Researcher: The target is the lactose/cellobiose-specific IIA subunit of a Halanaerobium phosphotransferase system. Its site is a mostly helical surface, faced by two helices of an 84-residue minibinder.

Target sequence: MNLEKMIFTIISYSGDAKNLFMEAINYAKNNEVVKAESSFKKAEDKLKKANLKQKKLFELDKASEKITNSILLTHSQDHLMINSLLKDLARELIDLHKKLNTKKSV

Starting binder: PSNDEKEDLQEEAFFRMFGIIKKDPSISERDAKRLAVTAVDEAMSPNPANLESYLAYVRQQVKDDDKFNEVKKIAEELRAKLHA

The predicted pose of the binder on its target:
């Protein structure tokens, strides 16, 4: 079992999710709602994969010696927490722009 | 690159940079890991200025010119590959 590999899987998926959440917000700002929702869904899928890997990592690593990679583990947890907030904000910003664009189209 | 390719590139770059930085006796293993993994994070950013700014901080921490230049090269190569 390679715990560092699992951590970098989490980092990679969460990095992709962050970039996709930001992309979704930018699409919504430009009135490209279909692309915004598509990017948001892709970001959600990446974040779900990262969260699943994190759960498996915690279930496998209970010894304090394994947790001495704690800097990398804590770093990956920070990524997941940041993305959880970013997901909620991106959803609100997309929905706000949808309301604004609906009013303008009349 | 695919997700598997990206995570392999990121892990390889991390261990290469960590291995170089930890050879500096003034830098703890904990700090060497943080320096290396944060460089990986900044390389993932679409904005190249993020990595550039972080490498300026790494310059201050890794005083050996050869070690710093190797770390800088690895991080910049990683960024180029991730955004190809």
């Amino acid at each position: 079992m390679n715990l560092e590999k699992m951590i970098f899987t989490i980092i990679s998926y969460s990095g992709d999710a962050k970039n996709l959440f930001m992309e979704a917000i930018n699409y919504a700002k430009n009135n490209e709602v279909v692309k915004a929702e598509s990017s948001f869904k892709k970001a959600e899928d990446k974040l779900k994969k990262a969260n699943l890997k994190q759960k498996k990592l915690f279930e496998l690593d209970k010894a304090s010696e394994k947790i001495t990679n704690s800097i990398l583990l804590t770093h990956s947890q920070d990524h997941l927490m940041i993305n959880s907030l970013l997901k909620d904000l991106a959803r609100e910003l997309i929905d706000l722009h949808k309301k604004l664009n609906t009013k303008k189209s009349v | 690159p695919s997700n598997d390719e990206k995570e392999d590139l990121q892990e390889e770059a991390f261990f290469r940079m960590f291995g170089i930085i930890k050879k500096d006796p003034s830098i703890s293993e904990r700090d060497a890991k943080r320096l290396a993994v944060t460089a990986v994070d900044e390389a993932m950013s679409p904005n190249p200025a993020n990595l550039e700014s972080y490498l300026a901080y790494v310059r201050q921490q890794v005083k050996d010119d050869d070690k710093f230049n190797e770390v800088k090269k690895i991080a910049e190569e990683l960024r180029a590959k991730l955004h190809a």

Modeller: All the structures and binding effects here are computed, and none is measured. Each mutant is built on the running best, initially the starting binder, and its mutations carry forward only if it improves the prediction.

Researcher: Take arginine in place of Lys6, which salt-bridges to target Asp16, and asparagine in place of Asp41, which hydrogen-bonds to target His75 and His79. Gain, loss or no change?

Modeller: A large predicted loss. The mutant has no reliable placement on the target. Both mutations look conservative, but arginine reshapes a charged tip and asparagine removes a charge beside the histidines. Either could be responsible.

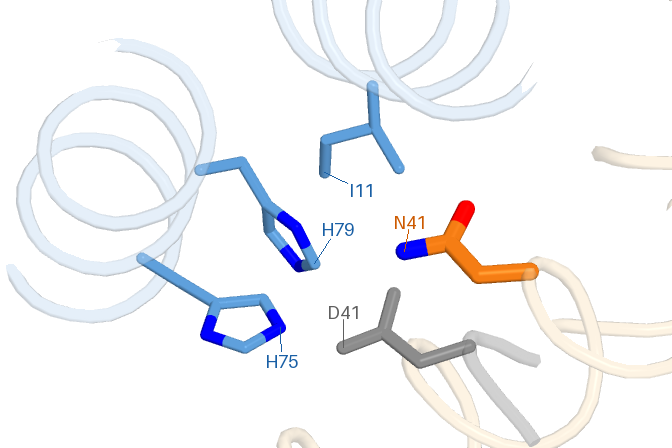
Asparagine in place of Asp41, with the old side chain gray, the new one orange, and target Ile11, His75 and His79 blue. Here and below, any dashes link polar atoms that lie close in one sampled model; only those that persist from model to model count as bonds in the text.

Researcher: Suppose we put methionine in place of both Glu7 and Phe15. Glu7 pairs with target Lys5 and hydrogen-bonds to Thr9, while Phe15 rests against target Glu4. Is that an upgrade?

Modeller: No, a predicted downgrade. The binding arrangement is too uncertain to show new contacts or implicate either methionine.

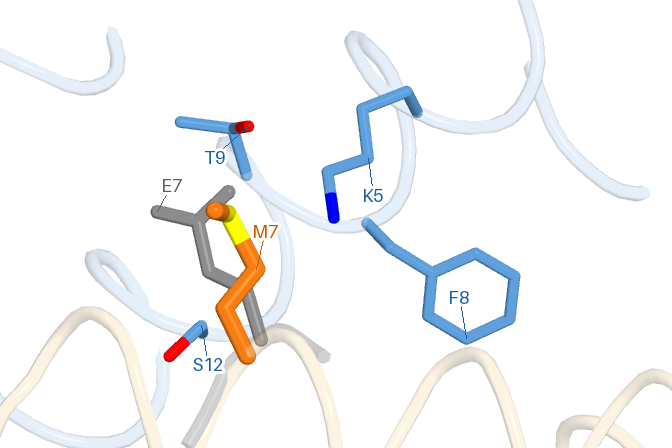
Methionine in place of Glu7, with target Lys5, Phe8, Thr9 and Ser12.

Researcher: Is leucine alone in place of Phe15, against target Glu4, likely to make the binder stickier?

Modeller: No, predicted binding is about unchanged. Leucine only grazes Glu4, and binder Glu11 now lies near that like charge. The aromatic ring seems dispensable.

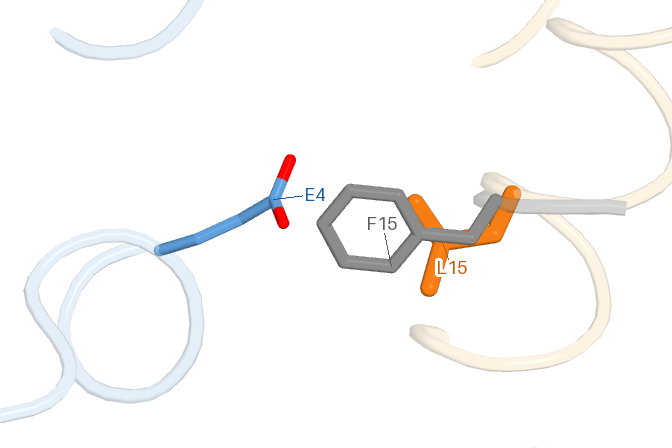
Leucine in place of Phe15, with target Glu4.

Researcher: How does alanine in place of Glu7, the partner of target Lys5 and Thr9, compare with the running best?

Modeller: It far outperforms it in predicted affinity and becomes the running best. Ala7 gives up the salt bridge and hydrogen bond but nestles against target Lys5, Phe8 and Thr9. Binder Asn3 also gains hydrogen bonds to target Ser12 and Asp16. A small side chain may let the helix seat better, outweighing the lost charge pair.

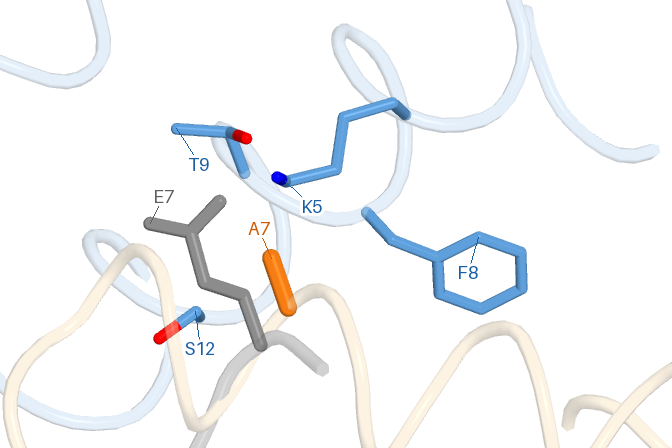
Alanine in place of Glu7, with target Lys5, Phe8, Thr9 and Ser12.

Researcher: Binder Phe14 lies against target Phe8 and Leu72. Does alanine in its place leave affinity intact?

Modeller: No, predicted affinity drops. Alanine still touches Phe8 but loses Leu72, probably because a methyl group cannot span both hydrophobic residues.

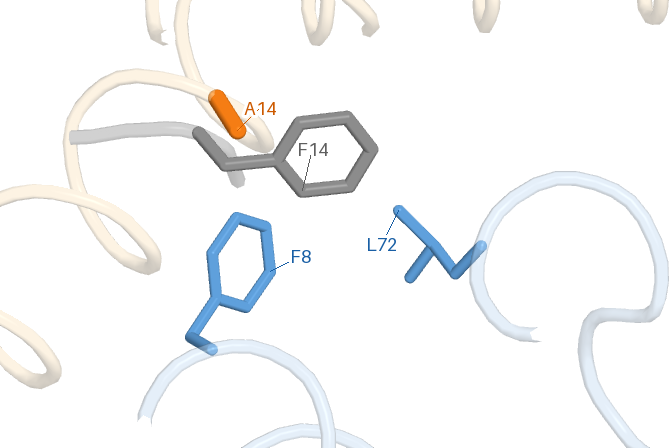
Alanine in place of Phe14, with target Phe8 and Leu72.

Researcher: Gain, loss or no change from histidine in place of Val37, which sits against target Leu72 and His75?

Modeller: A predicted loss. Histidine keeps both neighbours and binder Lys33 picks up target Ile71, so the contacts don't explain it. Perhaps a larger, polar ring suits this spot less than compact valine.

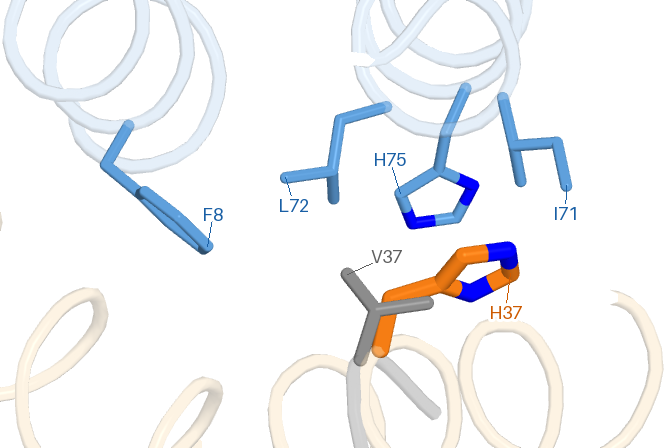
Histidine in place of Val37, with target Phe8, Ile71, Leu72 and His75.

Researcher: Suppose we put lysine in place of Arg30, which leans on target Ile71. Would that be an upgrade?

Modeller: No, the prediction is more of a wash. Lysine preserves the charge and the contact, and binder Lys33 and Arg34 also reach Ile71 without evident benefit.

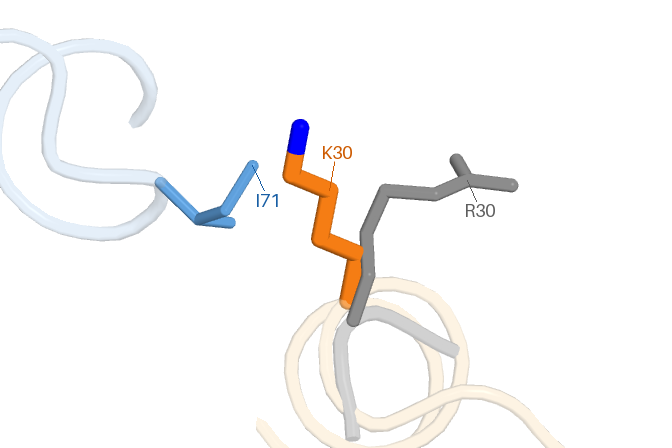
Lysine in place of Arg30, with target Ile71.

Researcher: Binder Glu11 touches target Glu4 and Phe8. Is methionine in its place likely to be stickier?

Modeller: No, binding is expected to stay about the same. Methionine keeps those contacts and adds target Lys5, so exchanging this charge for a hydrophobic chain apparently achieves little.

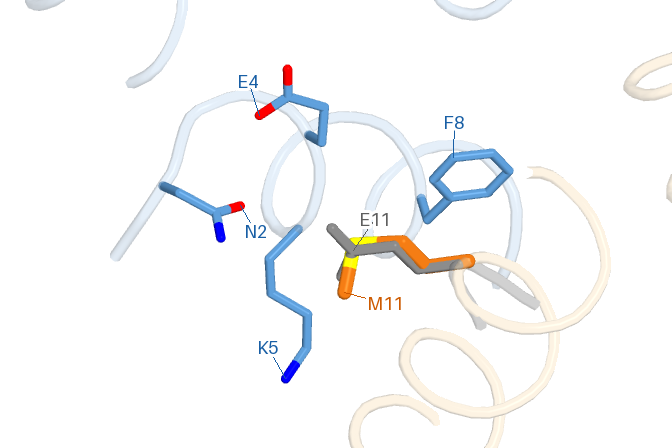
Methionine in place of Glu11, with target Asn2, Glu4, Lys5 and Phe8.

Researcher: Consider phenylalanine in place of Asn3 and isoleucine in place of Lys6. Asn3 hydrogen-bonds to target Ser12, Asp16 and Lys46 and touches Tyr13, while Lys6 pairs with Asp16. How does this mutant compare?

Modeller: It is predicted to fall far short of the running best, with no dependable bound arrangement. Neither hydrophobic side chain can supply those polar bonds, a likely cause, though their separate effects are unknown.

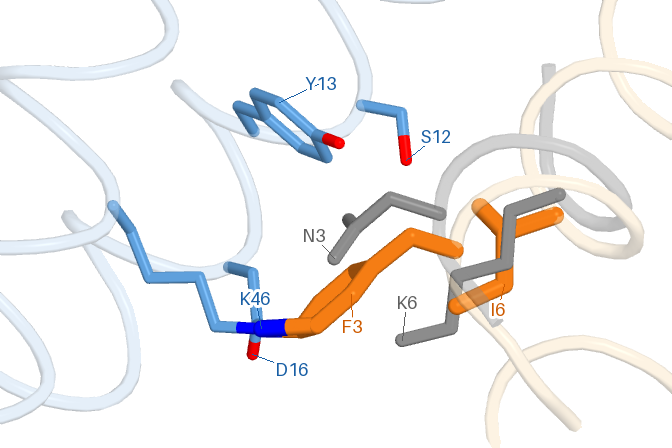
Phenylalanine in place of Asn3 and isoleucine in place of Lys6, with target Ser12, Tyr13, Asp16 and Lys46.

Researcher: Is affinity intact with glutamine in place of Glu11, against target Glu4 and Phe8, and aspartate in place of Arg30, against target Ile71?

Modeller: Predicted affinity actually increases, and both mutations join the running best. Each position keeps its neighbours, while binder Lys33 and Arg34 gain contact with Ile71. Glutamine may ease repulsion from Glu4, but uncharged methionine there brings no gain. Aspartate might help position the nearby positive side chains. Neither mutation can take sole credit.

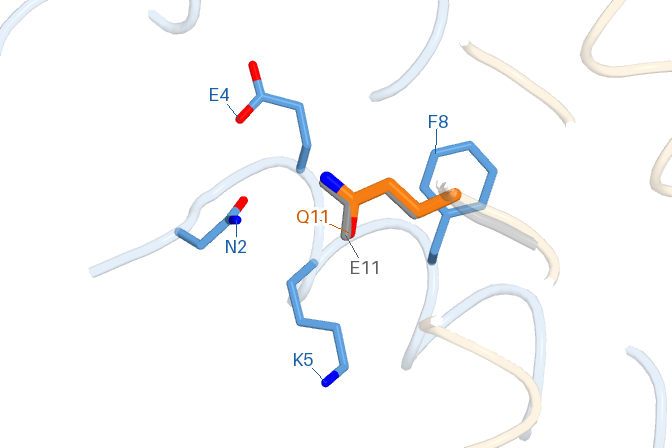
Glutamine in place of Glu11, with target Asn2, Glu4, Lys5 and Phe8.

Researcher: Take tyrosine in place of Ala7, tucked against target Lys5, Phe8 and Thr9, and leucine in place of Asp41, the partner of target His75 and His79. Gain, loss or no change?

Modeller: A large predicted loss, with no trustworthy placement. Tyrosine may crowd alanine's space, and leucine's side chain cannot hydrogen-bond to the histidines. Either or both could matter.

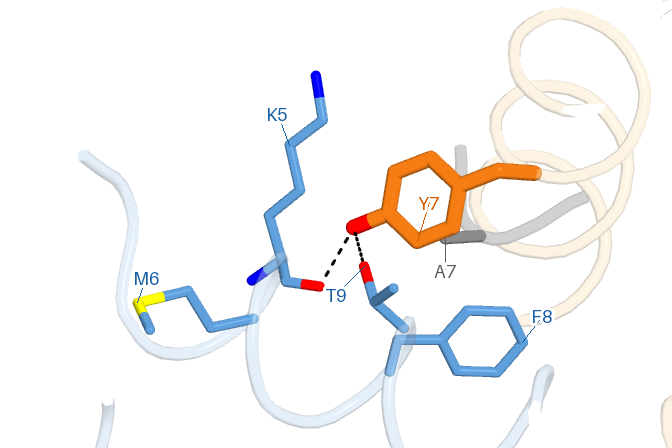
Tyrosine in place of Ala7, with target Lys5, Met6, Phe8 and Thr9.

Researcher: Binder Gln10 touches target Phe8 and Ser12. Would isoleucine in its place be an upgrade?

Modeller: No, a predicted wash. Isoleucine adds target Ile11, and binder Asn3 gains a hydrogen bond to the backbone of target Ser12, but binder Gln11 loses target Glu4. These shifts may cancel.

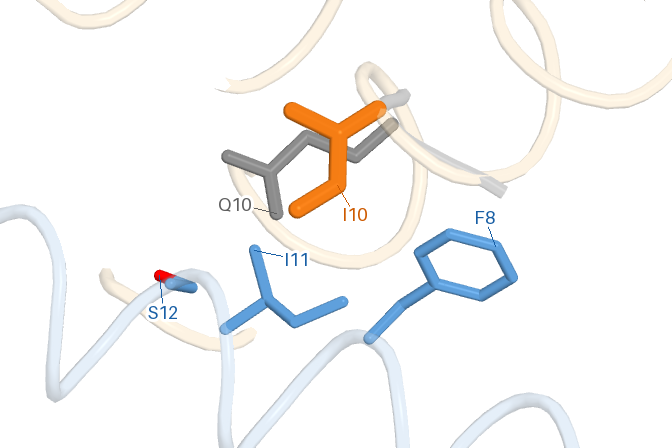
Isoleucine in place of Gln10, with target Phe8, Ile11 and Ser12.

Researcher: Consider glutamine in place of Met44 and alanine in place of Pro46. Met44, on the second helix, touches target Ile11 and Gly15, and its backbone hydrogen-bonds to Asn19. Pro46, in the following loop, rests on that asparagine. Is this mutant likely stickier?

Modeller: Yes, it is predicted to be stickier and becomes the running best. Gln44 loses Ile11, keeps the other contacts, and hydrogen-bonds to target Asp16 and the Ser12 backbone, which binder Asn3 also reaches. Ala46 adds a backbone hydrogen bond to Asn19, plausibly using the amide hydrogen that proline lacks. The richer polar network may explain the pair's gain.

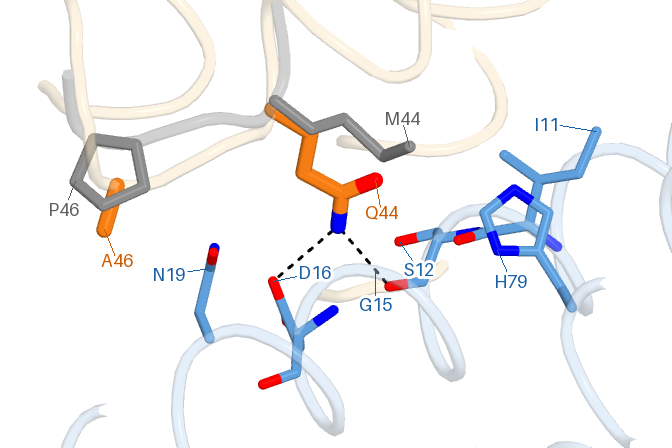
Glutamine in place of Met44 and alanine in place of Pro46, with target Ile11, Ser12, Gly15, Asp16, Asn19 and His79.

Researcher: How does phenylalanine in place of both Ala7 and Asp8 compare? Ala7 meets target Lys5, Phe8 and Thr9, and Asp8 salt-bridges to that lysine.

Modeller: Its computed affinity falls far short of the running best. The ring at position 7 shifts to target Thr9, Ser12 and Tyr13, and the other finds no lasting partner. Binder Asn3 loses its hydrogen bonds to Ser12, though binder Gln10 gains one. Added bulk may displace the helix, and the missing salt bridge may contribute.

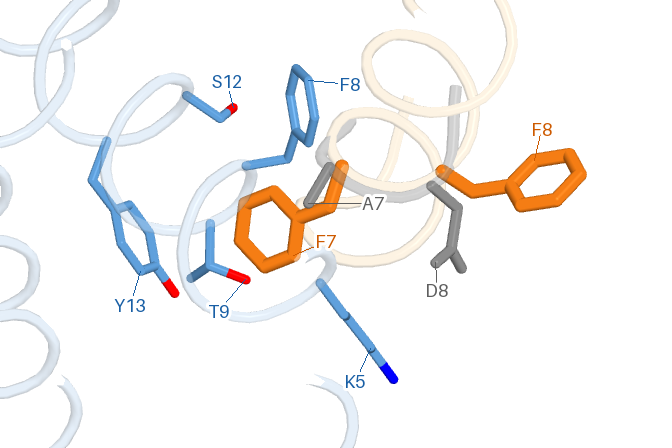
Phenylalanine in place of Ala7 and Asp8, with target Lys5, Phe8, Thr9, Ser12 and Tyr13.

Researcher: Does affinity stay intact with glutamate in place of Lys6, which pairs with target Asp16, and tyrosine in place of Lys33, which touches target Ile71?

Modeller: No, predicted affinity drops sharply. Neither new residue holds a consistent target contact, and binder Asn3 loses its backbone-mediated bonds with target Ser12. Repulsion between glutamate and Asp16 is plausible, but tyrosine could share the blame.

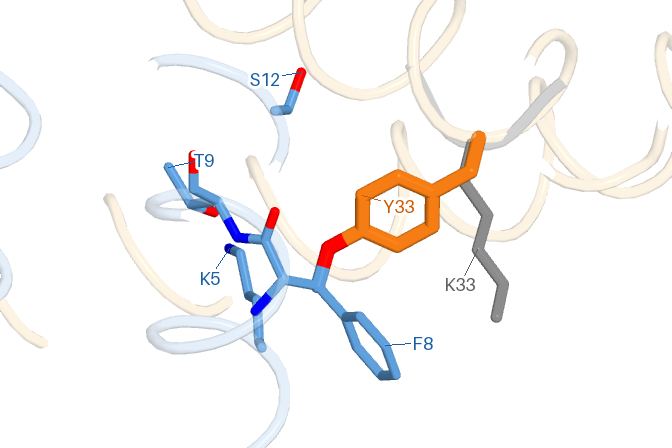
Tyrosine in place of Lys33, with the old binder laid onto the new pose and target Lys5, Phe8, Thr9 and Ser12 drawn.

Researcher: At those same contacts with target Asp16 and Ile71, take tyrosine in place of Lys6 and leucine in place of Lys33. Gain, loss or no change?

Modeller: A large predicted loss, and the binder's position is uncertain. Every mutant lacking Lys6 fares badly, suggesting that its salt bridge matters, although each carries a second mutation.

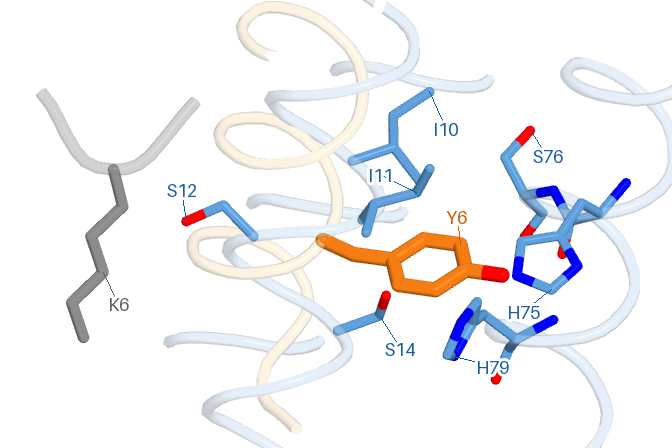
Tyrosine in place of Lys6, laid onto the earlier design's pose, with target Ile10, Ile11, Ser12, Ser14, His75, Ser76 and His79.

Researcher: Suppose we put isoleucine in place of Phe14, which spans target Phe8 and Leu72, and methionine in place of Arg34, which touches target Ile71. An upgrade?

Modeller: No, a large predicted downgrade. Methionine keeps Ile71, but isoleucine loses Leu72, as alanine does there. Binder Gln11 and Lys33 also lose target Glu4 and Ile71, respectively. Shorter reach at position 14 is a reasonable suspect, though methionine may contribute.

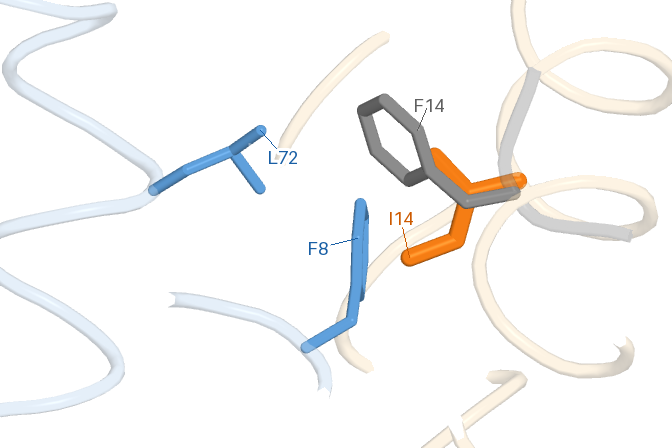
Isoleucine in place of Phe14, with target Phe8 and Leu72.

Researcher: Which design is best overall?

Modeller: The one carrying Ala7, Gln11, Asp30, Gln44 and Ala46. It is predicted to bind far better than the start, with a confidently modelled interface.

Its sequence: PSNDEKADLQQEAFFRMFGIIKKDPSISEDDAKRLAVTAVDEAQSANPANLESYLAYVRQQVKDDDKFNEVKKIAEELRAKLHA

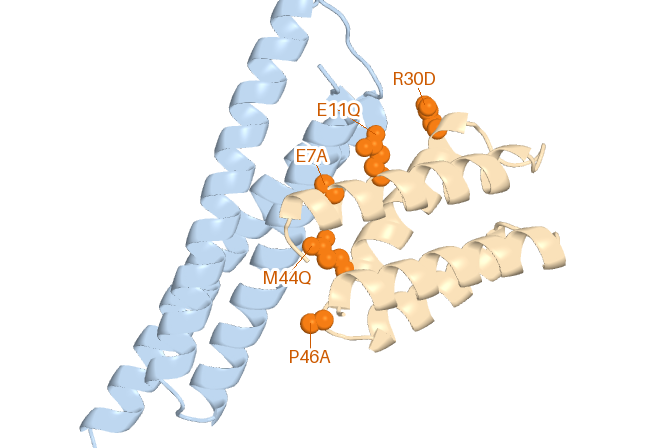
The whole final complex, target pale blue and binder pale orange, with side chains that differ from the start as orange spheres.

Researcher: What does this target want from a binder?

Modeller: On the first helix, the predictions favor small alanine at position 7, against target Lys5, Phe8 and Thr9, and phenylalanine at 14, spanning target Phe8 and Leu72. On the second, they prefer compact valine to histidine at 37. Single mutations support each choice.

Paired mutations suggest keeping binder Asn3 and Lys6 around target Asp16, and binder Asp41 at target His75 and His79. They also favor binder Gln44 with Ala46, hydrogen-bonding along target Ser12, Asp16 and Asn19, and binder Gln11 with Asp30. Positions 10 and 15 appear more tolerant. The predictions argue against bulk at 7, shorter side chains at 14, and hydrophobic replacements for the polar residues at 3, 6 and 41.